# Recognition of a bacterial sulfur carrier by a helical minibinder

The target is the sulfur carrier subunit of bacterial molybdopterin synthase, which supplies sulfur for molybdenum cofactor biosynthesis.

Target sequence: MKIKVKYFLNFKKISGHSKEELFFKNEEVNVQDVFKVLNNKYQIEYKKVVSTGIVMVNNRSINQLKKENTILKDGDELIILPMISGG

Starting binder, 94 residues: DEEEEEDDDDELERAFADDLDFEELSREVDRLRRRVYRVGANNNPDFRFVLRVVEKLQERVEDGNPPELFEDLEEILRAAKQMFRQFVRERRRQ

Folding the sequences together gives this model.
Amino acid sequence: MKIKVKYFLNFKKISGHSKEELFFKNEEVNVQDVFKVLNNKYQIEYKKVVSTGIVMVNNRSINQLKKENTILKDGDELIILPMISGG
Amino acid sequence: DEEEEEDDDDELERAFADDLDFEELSREVDRLRRRVYRVGANNNPDFRFVLRVVEKLQERVEDGNPPELFEDLEEILRAAKQMFRQFVRERRRQ
């Protein structure tokens, strides 16, 4: 299964990418599974992201879905949008 | 669907993406804010957050912050417009 991740602002600097494709062996992948990879690679933690930003799947906020338990499909796009904070 | 002026805006915005100046982007931010308010989506926490991010970026770009913030403002505004279009589309199906 292939999941696309799109990074903005500080997440571009942290990951070194504007976008990236992640590959999973499982047929069923949720948002938490994606963040396990992001945490391992970049120390991007789900709880910190949702407390300071928005996670979107295919242009919908996961708050309108099942949050970390939102099931993803092959080719889905996950967007991580951070808050701009003071310095 | 025909009521979504955003589809026309996306085409226009795409045509001007490389040439847009700060004043044009600022007008697009104001227009999105007004549209969110018009449909009552300002009570939605996701739109409150996204608008705040866009407005803070607008302030920093206006203050002469690095040009990469201008590029991020454009991309984030585009994503916010798409999120708004999806929101309106879902409500109209009700």
């Amino acid at each position: 299964m292939k999941i696309k991740v799109k990074y903005f602002l500080n997440f571009k600097k942290i990951s070194g990418h504007s976008k990236e494709e992640l590959f999973f062996k499982n047929e069923e992948v949720n948002v938490q599974d994606v963040f396990k990879v992001l945490n391992n690679k970049y120390q991007i933690e789900y709880k910190k992201v949702v407390s300071t930003g928005i996670v979107m799947v295919n242009n919908r906020s996961i708050n309108q879905l099942k949050k970390e338990n939102t099931i993803l499909k092959d080719g889905d796009e996950l967007i991580i949008l951070p808050m701009i904070s003071g310095g | 669907d025909e009521e979504e002026e955003e589809d026309d805006d996306d085409e226009l915005e795409r045509a001007f993406a490389d040439d847009l100046d700060f004043e044009e982007l600022s007008r697009e931010v104001d227009r999105l804010r007004r549209r969110v308010y018009r449909v009552g989506a300002n009570n939605n926490p996701d739109f409150r957050f996204v608008l705040r991010v866009v407005e803070k970026l607008q302030e920093r770009v206006e203050d002469g912050n690095p040009p990469e913030l201008f590029e991020d403002l454009e991309e984030i505004l585009r994503a916010a417009k798409q999120m708004f279009r999806q929101f309106v589309r879902e409500r109209r199906r009700q």

The target's site combines nonpolar strand residues (F8, I54, M56, I79, L81) with loop residue L9 and a tail bearing M83 and I84. Its polar groups include K12 and the stretch from N58 to Q64. The binder meets it with helices 3 and 4.

All structures and binding outcomes here come from computation, not measurement. Each mutant is built on and compared with the working design, the best so far.

## 1. F87T

F87T registers as level in predicted affinity. In binder helix 4, phenylalanine and threonine alike only graze target Q64, so the ring appears to contribute little here. The starting design stays.

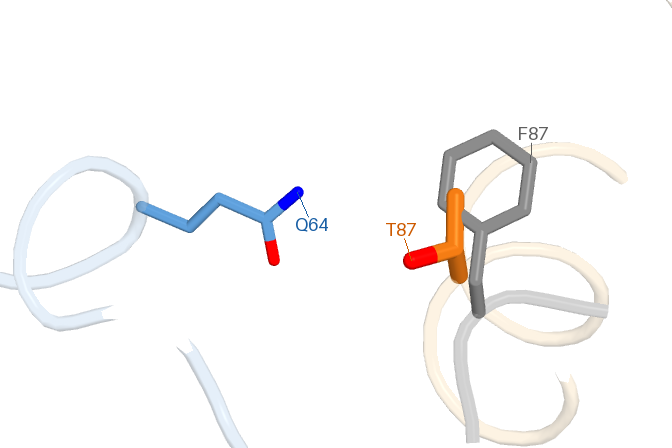
F87T beside target Q64, with the old side chain gray, the new one orange and target residues blue. These views use one predicted model apiece and draw its polar contacts as dashes; a bond that most other predictions lack is treated as absent in the text.

## 2. V53A+L57K

The V53A+L57K mutant's predicted affinity falls far below the working design's. Both original helix 3 residues rest against target I84, and the mutant has no reliable bound arrangement. Shrinking one and charging the other plausibly spoils a nonpolar patch, though their effects cannot be separated.

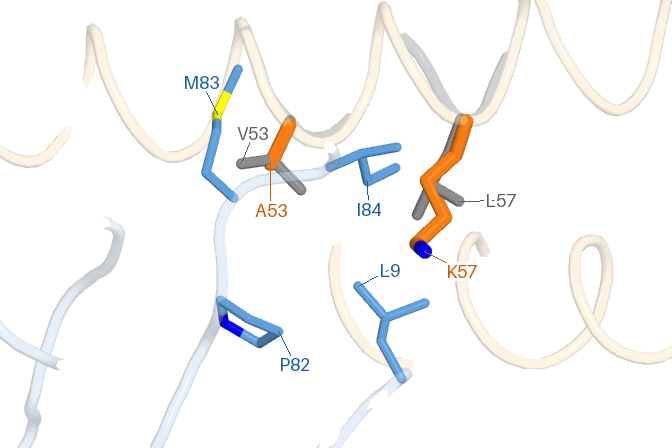
V53A+L57K overlaid on the earlier pose, with target L9, P82, M83 and I84.

## 3. M83F

Modeling suggests that with M83F the binder retains its affinity. The helix 4 methionine touches target M56, while phenylalanine also reaches target N59, R60, S61 and Q64. The wider contact brings no clear benefit, and the mutation is set aside.

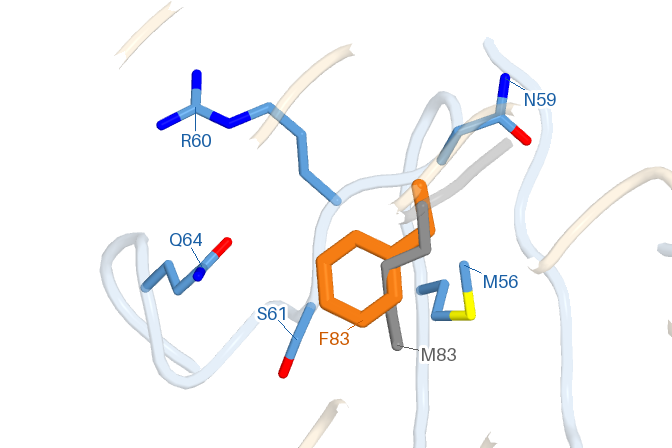
M83F with target M56, N59, R60, S61 and Q64.

## 4. R60K

Computed affinity following R60K is maintained. The helix 3 arginine donates a hydrogen bond to the backbone of target S85, whereas lysine lies against target I84. One hold on the tail may replace another. The working design keeps arginine.

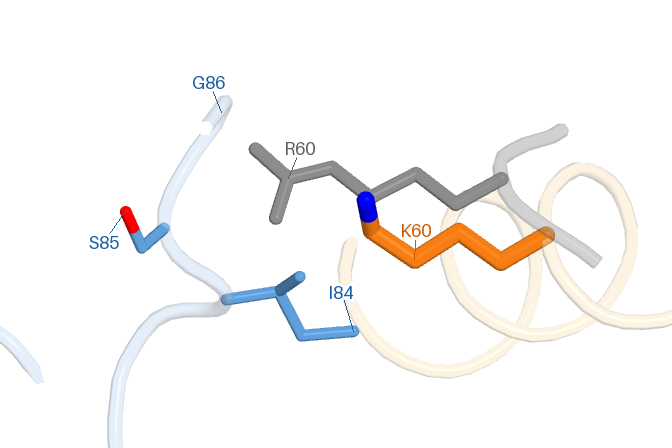
R60K beside target I84, S85 and G86.

## 5. Q82F+Q86H

For Q82F+Q86H, the affinity prediction is flat. In helix 4, F82 still touches target N59 but lacks glutamine's hydrogen bond, and H86 preserves contact with target R60. That hydrogen bond seems dispensable. Neither mutation is kept.

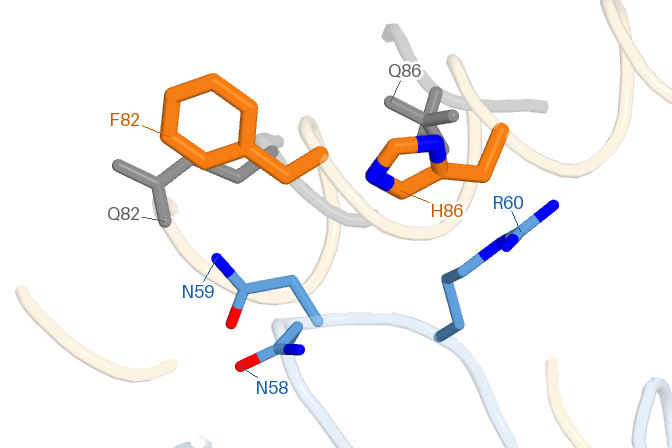
Q82F+Q86H with target N58, N59 and R60.

## 6. D46E+D72H

The D46E+D72H mutant's affinity is expected to sink far below the working design's. Binder D46 in helix 3 hydrogen-bonds to target S61 and N63, and D72 in helix 4 forms a salt bridge with target K12. The mutant cannot be placed with confidence. Glutamate may overreach, histidine removes the negative charge, and either could be responsible.

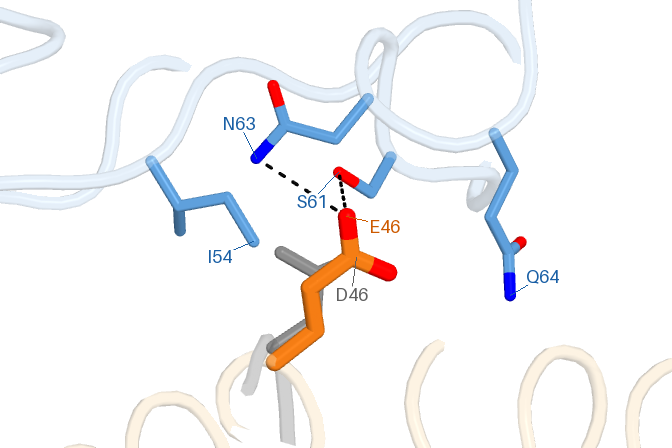
D46E with target I54, S61, N63 and Q64.

## 7. L69M

Modeling indicates that L69M leaves affinity about unchanged. The helix 4 leucine only brushes target L9, and methionine makes no lasting contact, so little seems at stake. Leucine stays.

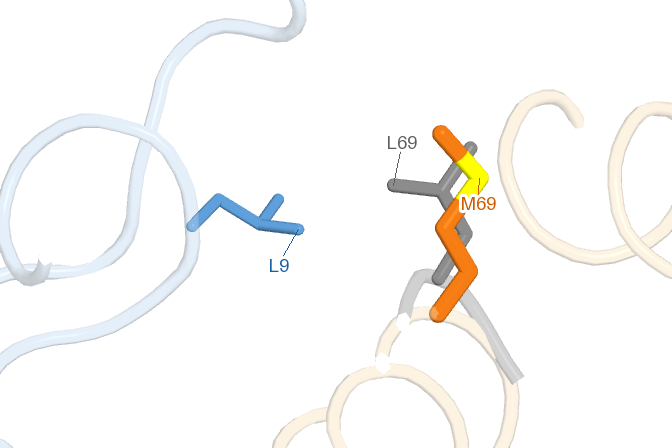
L69M near target L9.

## 8. L57F+E75V

Predicted affinity following L57F+E75V decreases sharply, and no dependable complex emerges. Originally, binder L57 meets target I84, while E75 in helix 4 lies against target F8. A rigid ring may crowd the tail, or the short valine, a poorer helix former, may fail to cover F8.

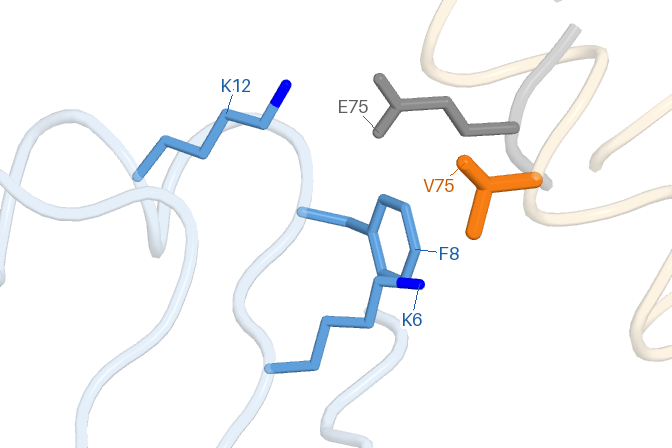
E75V overlaid on the earlier pose, with target K6, F8 and K12.

## 9. A41L+Q82R

For A41L+Q82R, the affinity prediction points up. Binder loop position 41 makes no stable target contact before or after. R82 stays against target N59 without glutamine's hydrogen bond, and binder F87 now settles against target Q64. These contacts do not clearly explain the gain or assign it to either mutation. Both enter the working design.

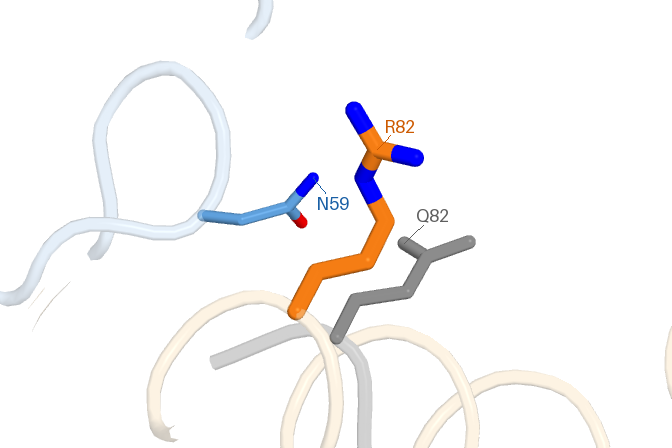
Q82R beside target N59.

## 10. F49Y+I76W

The F49Y+I76W mutant's predicted affinity drops below the new working design's. In helix 3, tyrosine keeps most of phenylalanine's contacts, loses target T52 and hydrogen-bonds to the backbone of target L81 and P82. In helix 4, I76 fits against target F8 and L81, which tryptophan merely skims.

Elsewhere, binder L69 replaces L57 against target L9, and binder M83 reaches target I54. A poorly fitting tryptophan could outweigh the new hydrogen bonds, but neither mutation is tested alone.

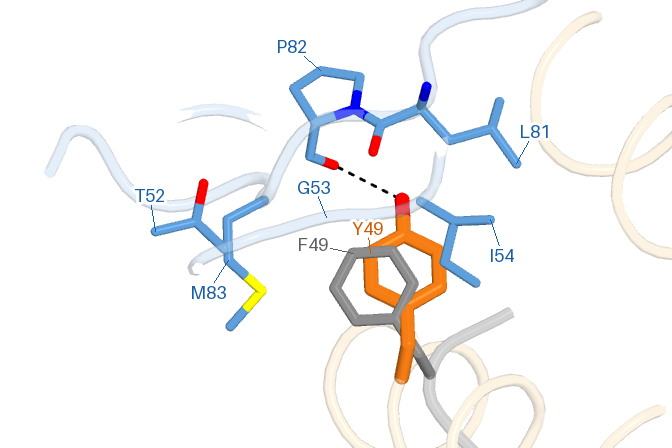
F49Y with target T52, G53, I54, L81, P82 and M83.

## 11. E68D

Modeling suggests that the binder holds its affinity with E68D. The helix 4 glutamate scarcely reaches target K12, and the shorter aspartate has no persistent partner. The lost contact appears marginal, and the mutation is not adopted.

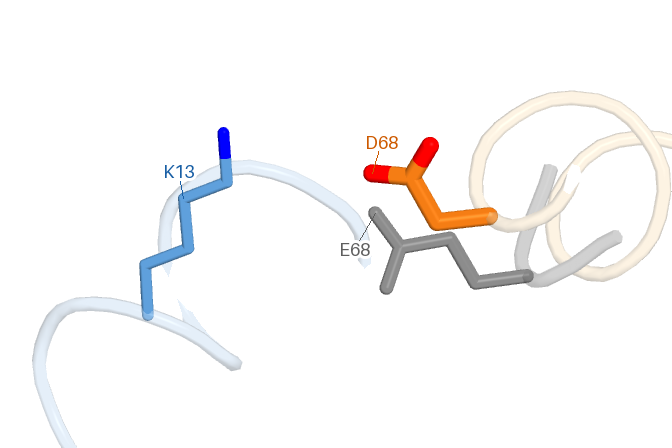
E68D shown with target K13.

## 12. D72H+A79G

Computed affinity following D72H+A79G decreases steeply, leaving no credible binding mode. Binder D72 pairs with target K12, touches F8 and L9, and hydrogen-bonds to the L9 backbone. Binder A79 only just meets target M56 and I79. A second large loss involving D72H casts suspicion on it, although glycine could also loosen helix 4.

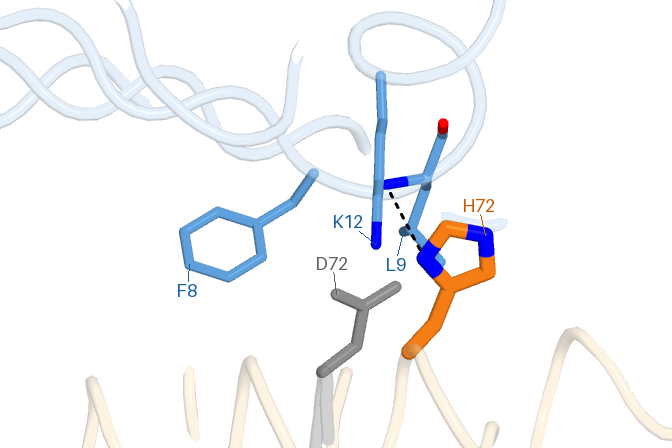
D72H with target F8, L9 and K12.

## 13. E90D

E90D registers a rise in predicted affinity. In helix 4, both acids form a salt bridge with target R60 and a hydrogen bond to target Q64, so the contacts alone do not explain it. The shorter aspartate may give up less flexibility to make the same interactions. E90D is carried forward.

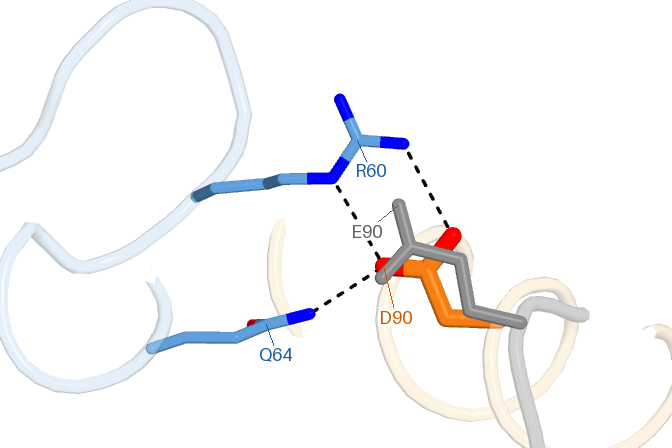
E90D with target R60 and Q64.

## 14. A79L+M83F

The A79L+M83F mutant's affinity is expected to rise above the working design's. In helix 4, leucine nestles against target M56 and I79, which alanine hardly reaches. Phenylalanine keeps target M56 and adds R60 and S61, while binder D46 loses its packing against S61.

M83F alone is neutral in an earlier background, so the gain plausibly comes from leucine filling a nonpolar gap, by itself or together with the ring. Both mutations are kept.

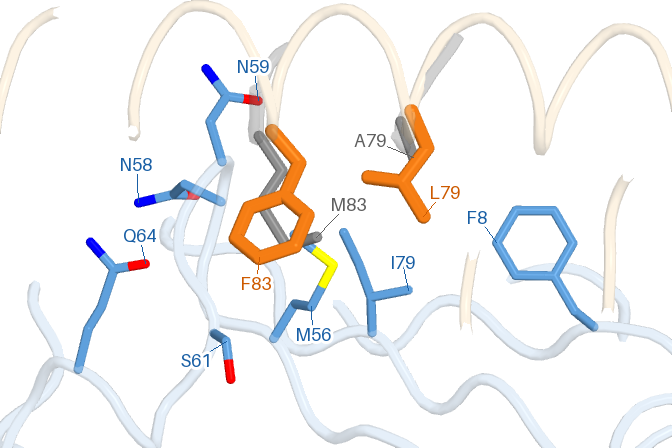
A79L+M83F with target F8, M56, N59, S61, Q64 and I79.

## 15. E28A+R60I

Modeling suggests that with E28A+R60I the binder loses affinity. Position 28 in helix 2 has no regular target contact in either form. Isoleucine at 60 forfeits the hydrogen bond to target S85 and only grazes I84. New packing of binder D46 on target S61 and binder V53 on target L81 does not compensate. A looser hold on the tail is plausible, though E28A may contribute.

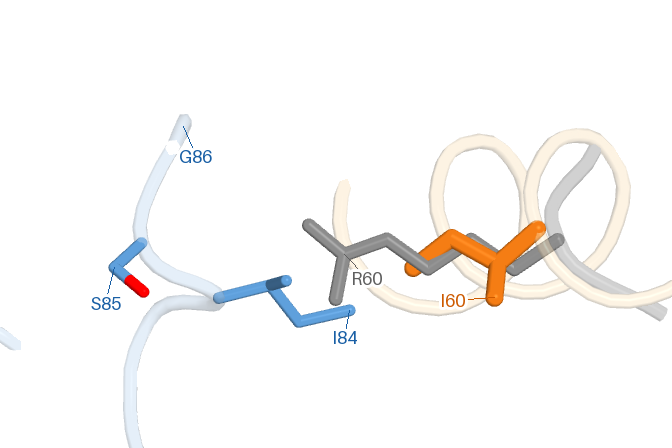
R60I beside target I84, S85 and G86.

## 16. D1P+V53T

Predicted affinity following D1P+V53T is maintained. The binder's first residue has no sustained target contact either way. Threonine, branched like valine, preserves the contact with target I84, suggesting that position 53 tolerates some polarity when shape is conserved. The working design is unchanged.

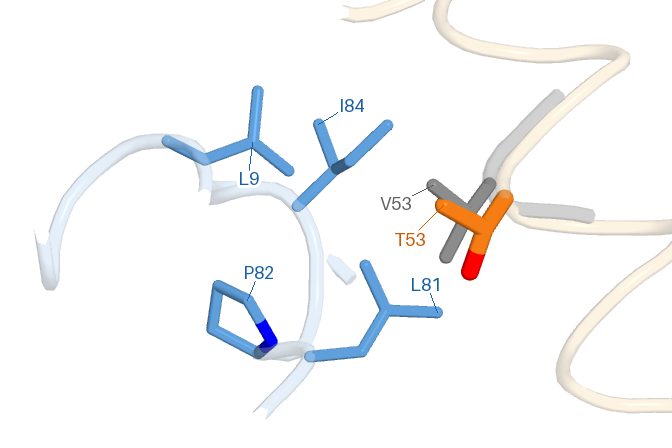
V53T with target L9, L81, P82 and I84.

## 17. F49G+D63E

For F49G+D63E, the affinity prediction points down. Binder F49 spans target T52 to I54 and L81 to M83, whereas glycine only brushes I54 and M83. Binder V50 takes over from D46 against target I54. Position 63 in helix 3 makes no firm contact before or after, so the missing ring is the likelier cause, though it is not isolated.

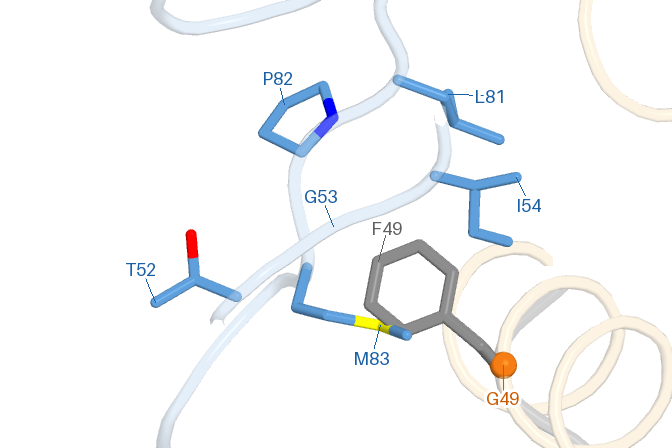
F49G with target T52, G53, I54, L81, P82 and M83.

## What the target wants from a binder

The best design is mutant 14, carrying A41L+A79L+Q82R+M83F+E90D. Its interface is confidently modeled, and its predicted binding is far better than the starting design's.

Final sequence: DEEEEEDDDDELERAFADDLDFEELSREVDRLRRRVYRVGLNNNPDFRFVLRVVEKLQERVEDGNPPELFEDLEEILRLAKRFFRQFVRDRRRQ

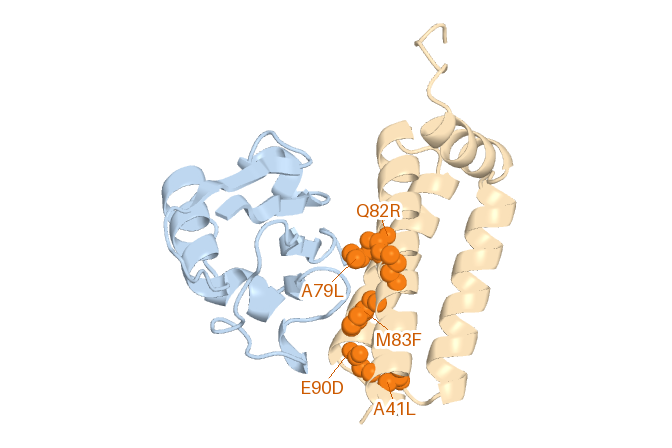
The final complex, with the target pale blue, the binder pale orange and side chains that differ from the start as orange spheres.

The predictions favor a nonpolar center of well-fitted side chains. Helix 3 supplies an aromatic F49 against target I54 and P82, with a valine-shaped residue at 53 and leucine at 57 against target I84. Helix 4 supplies I76 against target F8 and L81, and L79 with F83 over target M56.

Around this center, they favor short acids on the binder: D46 for target S61 and N63, D72 for target K12, and D90 for target R60 and Q64. Binder position 60 suits arginine or lysine, both long enough to reach the tail. Binder L41 and R82 are favored as a pair, while positions 68, 69, 86 and 87 tolerate the replacements tried.

The changes to avoid are inferred from double mutants, so each carries some doubt. The predictions disfavor designs that remove the ring at binder position 49, put tryptophan at 76, place charge or extra bulk at 57, shorten 60 to isoleucine, or give up the acid at 72.